The surface our binder covers is a stretch of helices on a four-helix bundle protein from Candidatus Uhrbacteria, where charged side chains lie among small and hydrophobic ones. The binder is a nanobody, and its CDR loops and part of its framework rest against this face. All the structures and outcomes here are computed predictions, with nothing measured.

The target sequence is: MFVEPYKNLLVWQKANELRRMIFQLTQPLEKNHRRLASQMQAAARSVPQNIAEAYKKGQLGTLIQATKVSGGSLEELLEDLEDCQEDGIIDPEKCAAALKNGRNTKYFIDRYLVGLIKKQASGTWKSRWNPK

The nanobody starts as: QVQLVETGGGLVQAGGSLRLSCATSGFTISGAYIGWYRQAPGKERELVASILSGDIKVYADSVKGRFTISRDNAKNTISLEMNSLKPDDTAVYYCNIARYYGPGGNNWGQGTQVTVSS

Computed backbone of the complex, before any changes:
Amino acid sequence: MFVEPYKNLLVWQKANELRRMIFQLTQPLEKNHRRLASQMQAAARSVPQNIAEAYKKGQLGTLIQATKVSGGSLEELLEDLEDCQEDGIIDPEKCAAALKNGRNTKYFIDRYLVGLIKKQASGTWKSRWNPK
Amino acid sequence: QVQLVETGGGLVQAGGSLRLSCATSGFTISGAYIGWYRQAPGKERELVASILSGDIKVYADSVKGRFTISRDNAKNTISLEMNSLKPDDTAVYYCNIARYYGPGGNNWGQGTQVTVSS
Repeated sequence: MFVEPYKNLLVWQKANELRRMIFQLTQPLEKNHRRLASQMQAAARSVPQNIAEAYKKGQLGTLIQATKVSGGSLEELLEDLEDCQEDGIIDPEKCAAALKNGRNTKYFIDRYLVGLIKKQASGTWKSRWNPK
Repeated sequence: QVQLVETGGGLVQAGGSLRLSCATSGFTISGAYIGWYRQAPGKERELVASILSGDIKVYADSVKGRFTISRDNAKNTISLEMNSLKPDDTAVYYCNIARYYGPGGNNWGQGTQVTVSS
């Protein structure tokens, strides 16, 4: 069975795990904090989605830019989580777990970016879809 | 909304220096992924320098040792110090802040022209 190549990326896997966690975490917010829940869910979805879409295109510059956008979305999500923790509107243990997972995902994004930028500088990138 | 304005471009002789500045408004740049890109006529826009989370700085090989990226979170400004300029550095320079606005986030300034004469 064909598996999309981006699903083998550790950075994507961590981002997708976070997305699923945020979806579950925000369900209790839907009644009284609907805009915040929708905002957090959108940010969480964008993190793996931007990487997946750019990876499929096979262009290194596009992938670097998309991965940076994923990092920005993650930063917004982390800020929302910190606000939720401070305001006491999400269970403290669940919020702390999500923050830990989010910071770990940010680490993987940074490591991936360092690697991609190094490949750009050296000219060693080859598309997974169109090897030379 | 988020606004980015580049300044500090101009005409300079080879070996000279320039300092580019990007004034940002509409959000806080702390923790954001930021960068400077450039585009020469007939070429694709390319990364020059970027600050990743945790203040990890990365540079294109062509500018390492000559350019320095920095940010001032209190003033919401991003800077690029350019030394030992070469004619090949001639381009429009754009600052960029990566923020979620949808797929491909598009937080670019208008650009500032840098021209290095031989």

Residues are numbered sequentially along each chain, without an antibody numbering scheme. Every substitution is in the binder, and each candidate is built from the running best and compared with it.

With Ser53Tyr + Pro103Arg, the binder ends up with far weaker predicted binding. Ser53, in CDR2, lies against the target's Lys106 and hydrogen-bonds to its Asp110, while the binder's Pro103, in CDR3, has no lasting contact. The candidate cannot be placed reliably on the target. Tyrosine may be too large for the serine's spot, but either substitution could be responsible.

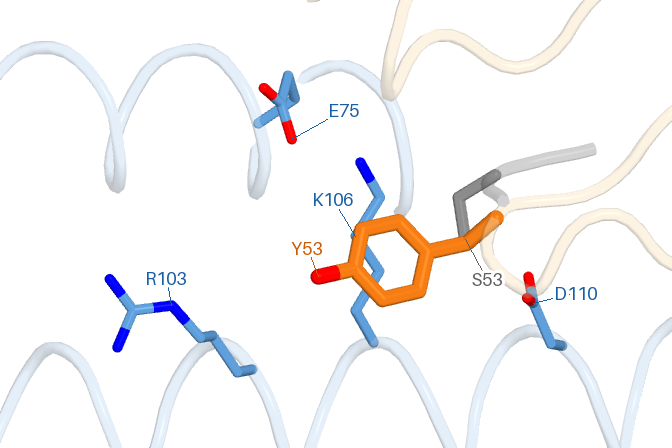
Ser53Tyr near the target's Lys106 and Asp110, with the old side chain gray, the new one orange and target residues blue. The close-ups each come from a single predicted structure, whose polar contacts are dashed; only those that persist from model to model count as bonds in the text.

For Tyr33Trp, we'd expect weaker binding than the running best's. Tyr33, in CDR1, rests on the target's Gly71, Ile109, Asp110 and Leu113, and hydrogen-bonds to Asp110. With tryptophan the binding position is uncertain, so we can only suspect that the larger ring fits less well.

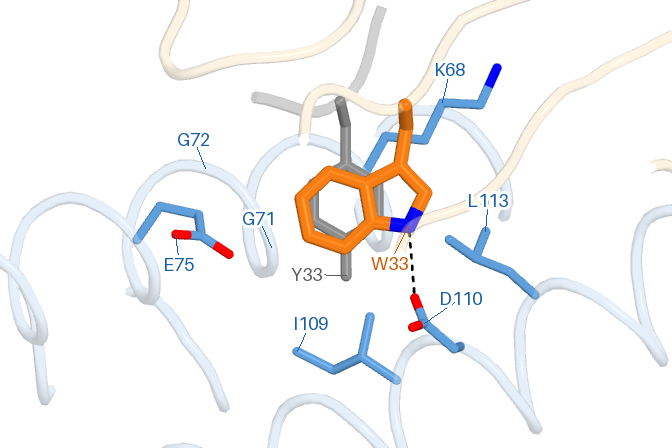
Tyr33Trp with the target's Gly71, Ile109, Asp110 and Leu113.

Next is Ala32Tyr + Tyr100Arg, whose computed binding is far stronger. In CDR1, Ala32 has no steady partner, whereas tyrosine reaches the target's Gly72 and Glu75 and hydrogen-bonds to Glu79. In CDR3, arginine keeps Tyr100's contacts with the target's Ser46 and Ser73, trades Ala42 for Ala43, and adds a salt bridge to Glu76. The backbone of the binder's Gly31 also gains a hydrogen bond to the target's Lys106. Both new side chains plausibly suit this acidic patch, though this candidate cannot separate their contributions. The pair enters the running best.

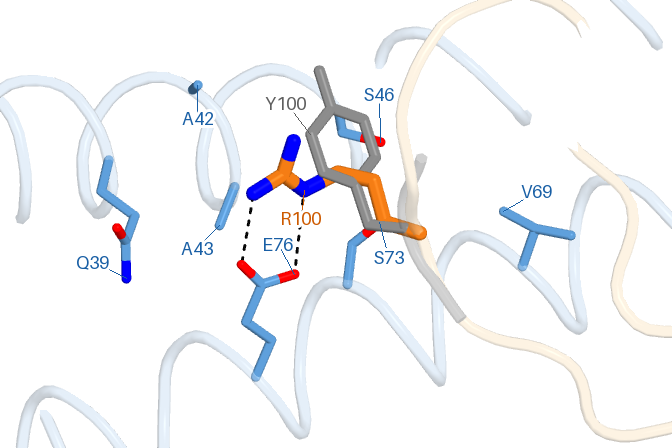
Tyr100Arg with the target's Ala42, Ala43, Ser46, Ser73 and Glu76.

The prediction for Arg100Val is a setback. Valine touches the target's Val69 and Ser73 but gives up Ala43, Ser46 and the salt bridge to Glu76. This single substitution suggests that arginine's reach and positive charge are useful here.

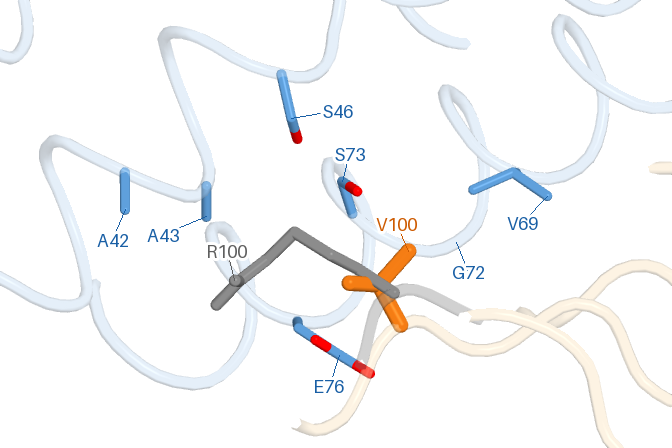
Arg100Val with the target's Ala43, Val69, Ser73 and Glu76.

As for Ser50Gly + Ser53Val, modelled binding is much worse. These two CDR2 serines hydrogen-bond to the target's Lys68 and Asp110, respectively. Neither replacement has a hydroxyl, which may explain the loss, but no dependable arrangement of the complex emerges to confirm it.

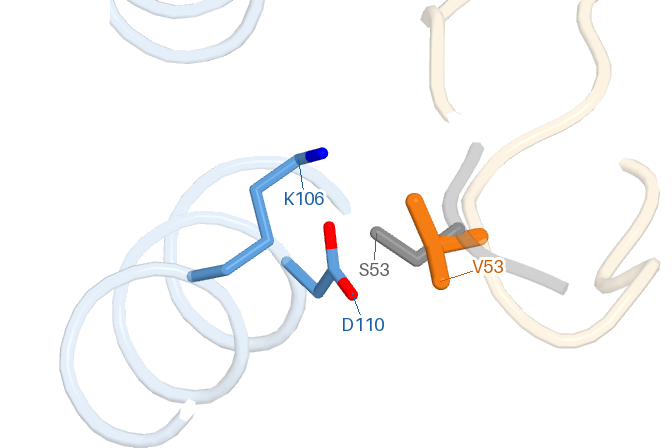
Ser53Val beside the target's Lys106 and Asp110.

For Ala98Leu, we'd expect binding far below the running best's. This CDR3 alanine sits against the target's Lys68 and Val69. With leucine the docking is unresolved, perhaps because a space suited to a methyl group cannot take a larger branched side chain.

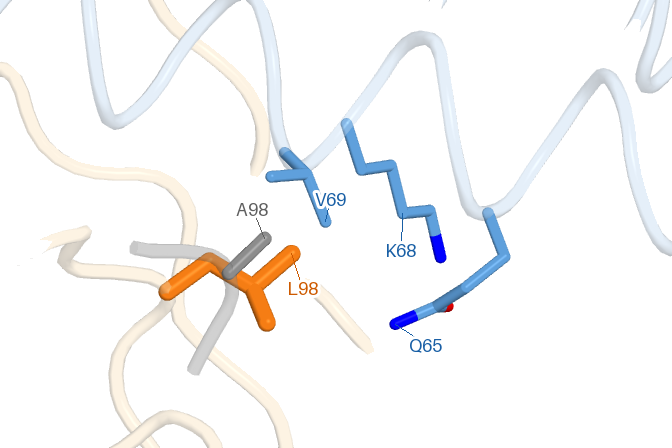
Ala98Leu with the target's Gln65, Lys68 and Val69.

Now consider Val58Leu, where predicted binding is stronger. Valine at this CDR2 position touches the target's Ile117, while leucine keeps that contact and also reaches Val114. One extra carbon seems to cover more of this hydrophobic patch, and Leu58 is carried forward.

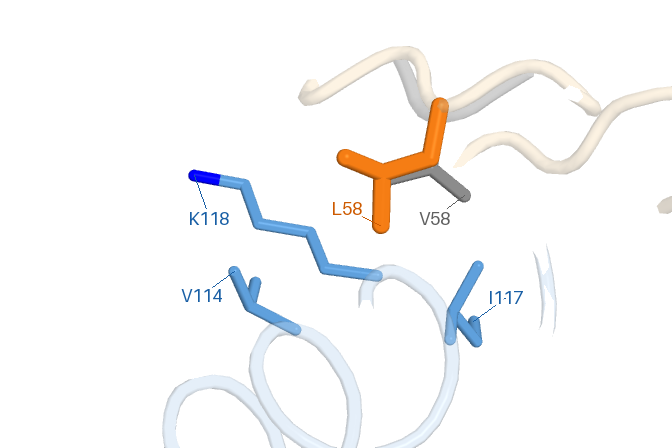
Val58Leu with the target's Val114, Ile117 and Lys118.

The computed verdict on Tyr32Asn + Leu52Tyr is a large setback. Tyr32 lies across the target's Gly72, Glu75 and Glu76 and bonds to Glu79, and Leu52, in CDR2, meets the target's Leu113. Asparagine may be too short for the first job and tyrosine too bulky for the second, but the candidate's placement is too uncertain to tell.

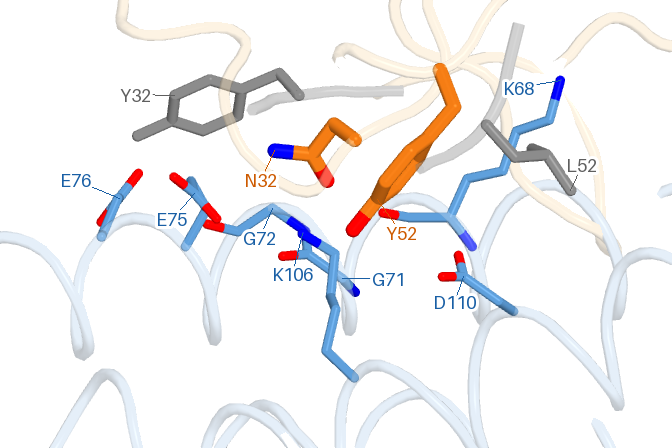
Tyr32Asn + Leu52Tyr laid onto the earlier design's pose, with the target's Gly72, Glu75, Glu76 and Asp110.

With Leu58Gly + Arg99Leu, the binder is predicted to bind far worse. Glycine loses the target's Val114 and only grazes Ile117. In CDR3, Arg99 by now merely brushes the target's Val69, Gly72 and Glu76, and leucine brushes Val69 alone. Emptying the hydrophobic patch is a likely cost, although losing a positive charge near glutamates could also matter.

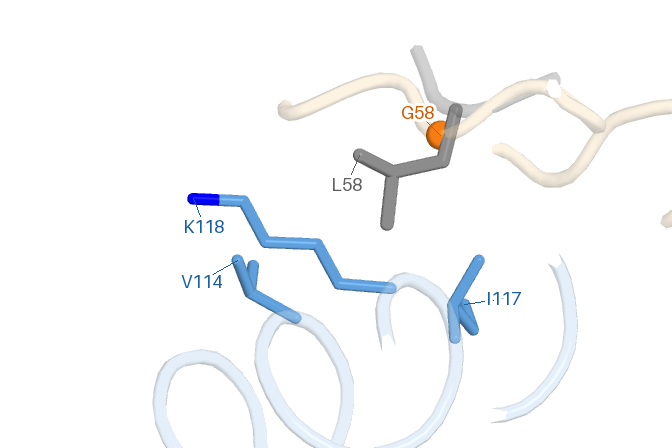
Leu58Gly with the target's Val114 and Ile117.

For Tyr33Trp + Leu58Val, we'd expect much weaker binding. Tryptophan still hydrogen-bonds to the target's Asp110 but no longer packs against it or Leu113, and valine lets go of Val114. The binder's backbone gains a bond from Gly54 to Asp110 and loses the one from Gly31 to Lys106. Both incoming residues have already fared worse in single comparisons, so both probably contribute.

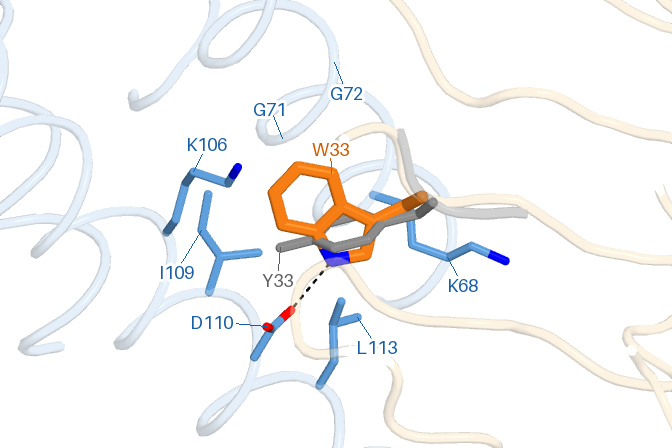
Tyr33Trp with the target's Lys106, Ile109, Asp110 and Leu113.

We turn to Gly31Glu + Arg99Ala, whose modelled binding is far weaker. Gly31, in CDR1, bonds through its backbone to the target's Lys106, while Arg99 makes only glancing contacts. The pair makes the binder more negative near the target's glutamates, so repulsion is possible, but there is no trustworthy structure to check.

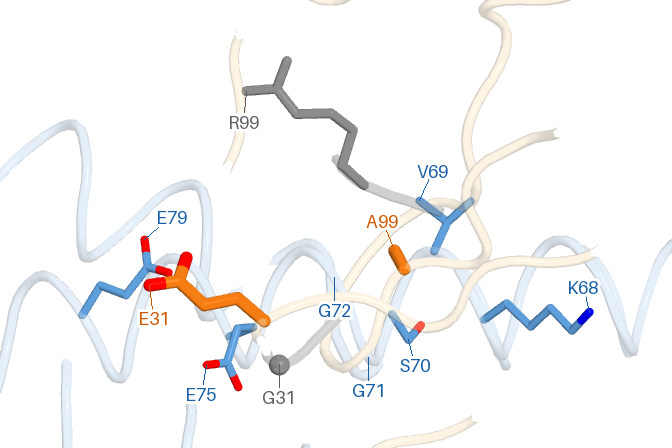
Gly31Glu + Arg99Ala laid onto the earlier design's pose, with the target's Val69, Gly72, Glu75 and Glu79.

Tyr32Thr comes out as a large predicted setback. Threonine holds no steady contact, giving up tyrosine's packing on the target's Gly72, Glu75 and Glu76 and its hydrogen bond to Glu79. Here position 32 is changed alone, and a hydroxyl by itself appears insufficient: it seems to need the ring to cover the helix and carry it to its partner.

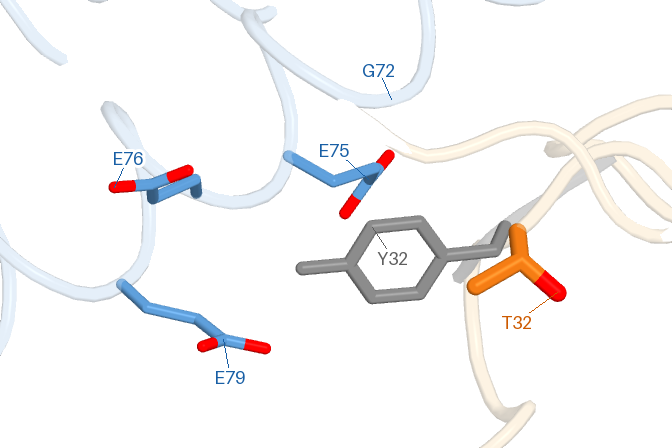
Tyr32Thr with the target's Gly72, Glu75, Glu76 and Glu79.

As for Tyr33Asp + Arg100Glu, computed binding is far worse. Tyr33 normally bonds to the target's Asp110, and Arg100 pairs with its Glu76. Each substitution would put an acid opposite an acid, a plausible source of trouble, though the candidate never settles convincingly on the target.

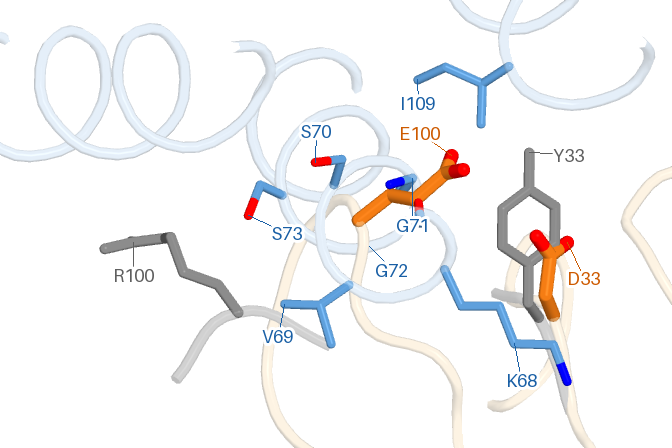
Tyr33Asp + Arg100Glu laid onto the earlier design's pose, with the target's Lys68, Gly71, Ser73 and Ile109.

For Tyr33Phe + Arg100Pro, we'd expect far weaker binding than the running best's. Phenylalanine keeps most of tyrosine's packing but loses the target's Asp110, hydrogen bond included. Proline touches the target's Gly72, Ser73 and Glu76 without forming a salt bridge. Plenty of contact survives, which points to the two lost polar links, though proline may also constrain the loop.

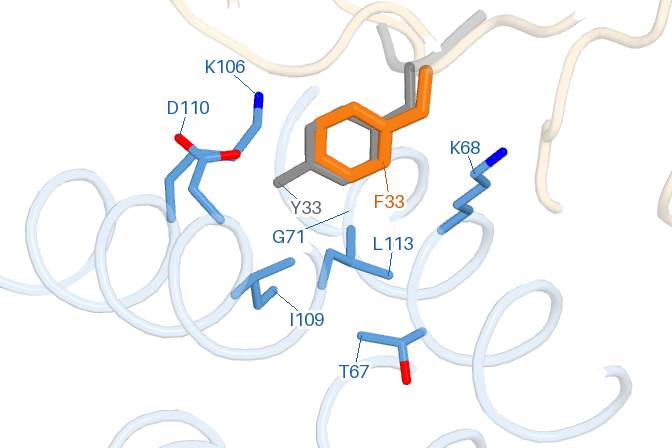
Tyr33Phe with the target's Lys68, Ile109, Asp110 and Leu113.

Then comes Tyr33Asp + Ala98Ile, with much weaker predicted binding. Aspartate removes the ring that spans the target's Gly71, Ile109 and Leu113, and isoleucine adds bulk where alanine meets the target's Lys68 and Val69. The geometry is uncertain, but crowding at position 98 would agree with the leucine result.

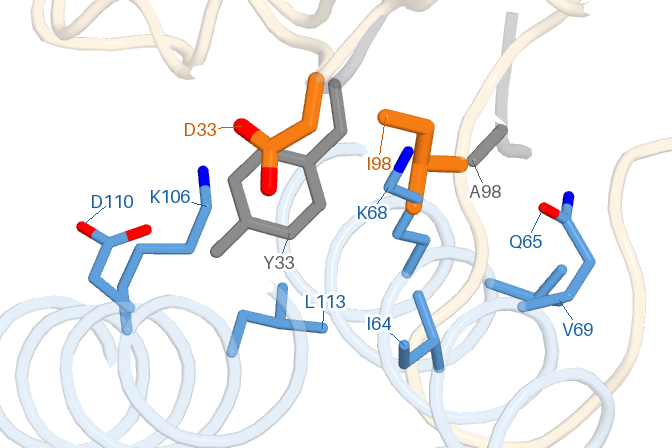
Tyr33Asp + Ala98Ile laid onto the earlier design's pose, with the target's Lys68, Val69, Asp110 and Leu113.

In the model, Gly31His is a setback. Histidine gains a contact with the target's Glu75, but the backbone hydrogen bond to Lys106 disappears. Glycine may allow a loop shape that a residue with a side chain adopts less readily.

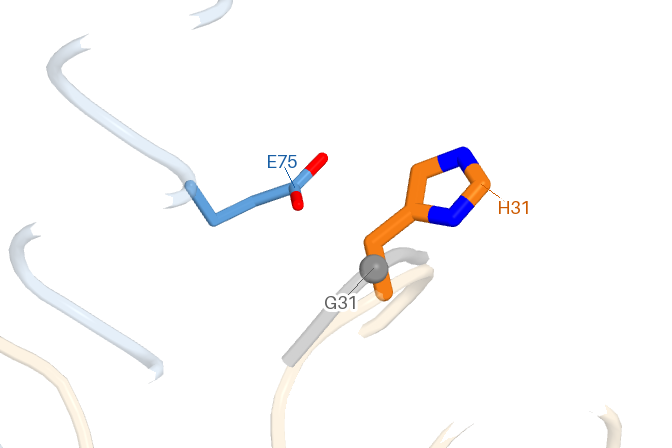
Gly31His beside the target's Glu75.

With Ile34Thr + Gly102Ser, the binder is predicted to bind better. Neither position, in CDR1 and CDR3 respectively, touches the target steadily before or after, and the binder's Ala98 loses its contact with the target's Val69. The contacts don't explain this gain, and neither substitution can be credited alone. Both join the running best.

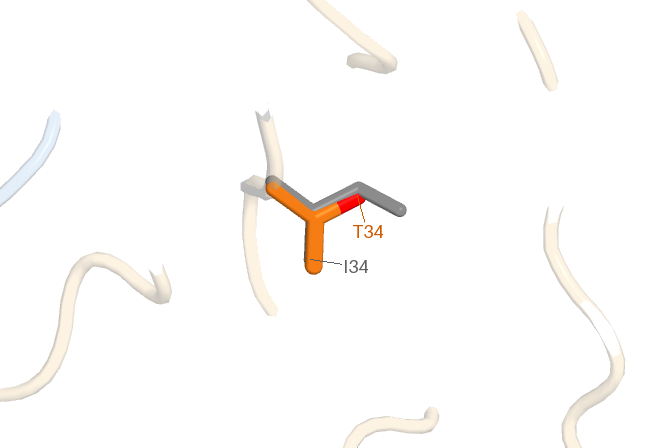
Ile34Thr, with no target residue close enough to be drawn.

For Tyr33Trp + Arg100Met, we'd expect far weaker binding. Tryptophan again replaces the tyrosine bonded to the target's Asp110, and methionine, though long and flexible like arginine, has no charge to pair with its Glu76. The pose is in doubt, so these explanations remain tentative.

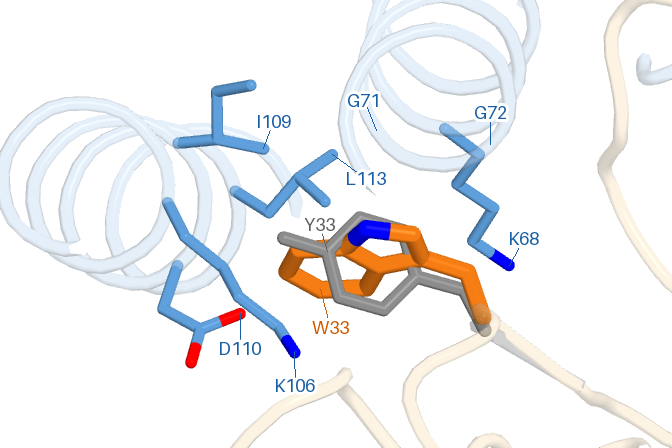
Tyr33Trp with the target's Lys68, Gly71, Ile109, Asp110 and Leu113.

The best design overall therefore carries Ala32Tyr + Ile34Thr + Val58Leu + Tyr100Arg + Gly102Ser. Its interface is modelled with confidence, and its predicted binding is far stronger than the starting nanobody's.

Its sequence is: QVQLVETGGGLVQAGGSLRLSCATSGFTISGYYTGWYRQAPGKERELVASILSGDIKLYADSVKGRFTISRDNAKNTISLEMNSLKPDDTAVYYCNIARRYSPGGNNWGQGTQVTVSS

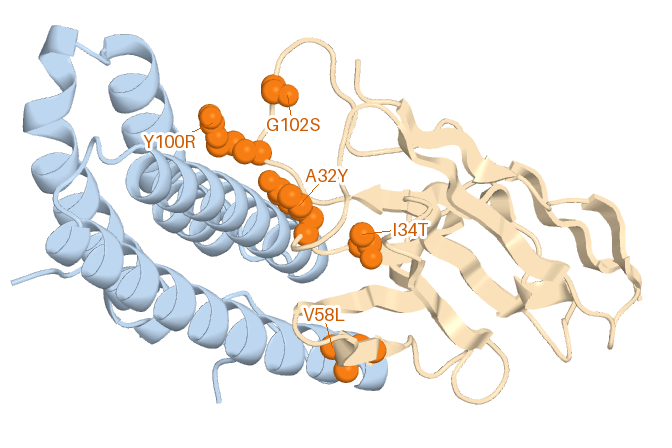
The whole final complex, target pale blue and binder pale orange, with side chains that differ from the start as orange spheres.

So what does this target want? The predictions favor two tyrosines in CDR1: Tyr32 to reach the target's Glu79, and Tyr33 to lie across its Gly71, Ile109 and Leu113 while bonding to Asp110. They favor a long, positive arginine at binder position 100 for the target's Glu76, and leucine at 58 for its Val114 and Ile117. They also favor keeping the binder's Gly31 and Ala98 small, and retaining Thr34 and Ser102 together for reasons that are unclear.

With less direct evidence, they support keeping the binder's Ser50 and Ser53 as hydrogen-bond partners for the target's Lys68 and Asp110, and its Leu52 against Leu113. The binder's Tyr37, Leu47, Asp61 and Asn96 complete the interface but go untested. What the predictions disfavor is extra bulk at binder positions 31, 33 and 98, shorter side chains at 32 and 58, loss of the positive charge at 100 and, probably, new acids facing the target's own.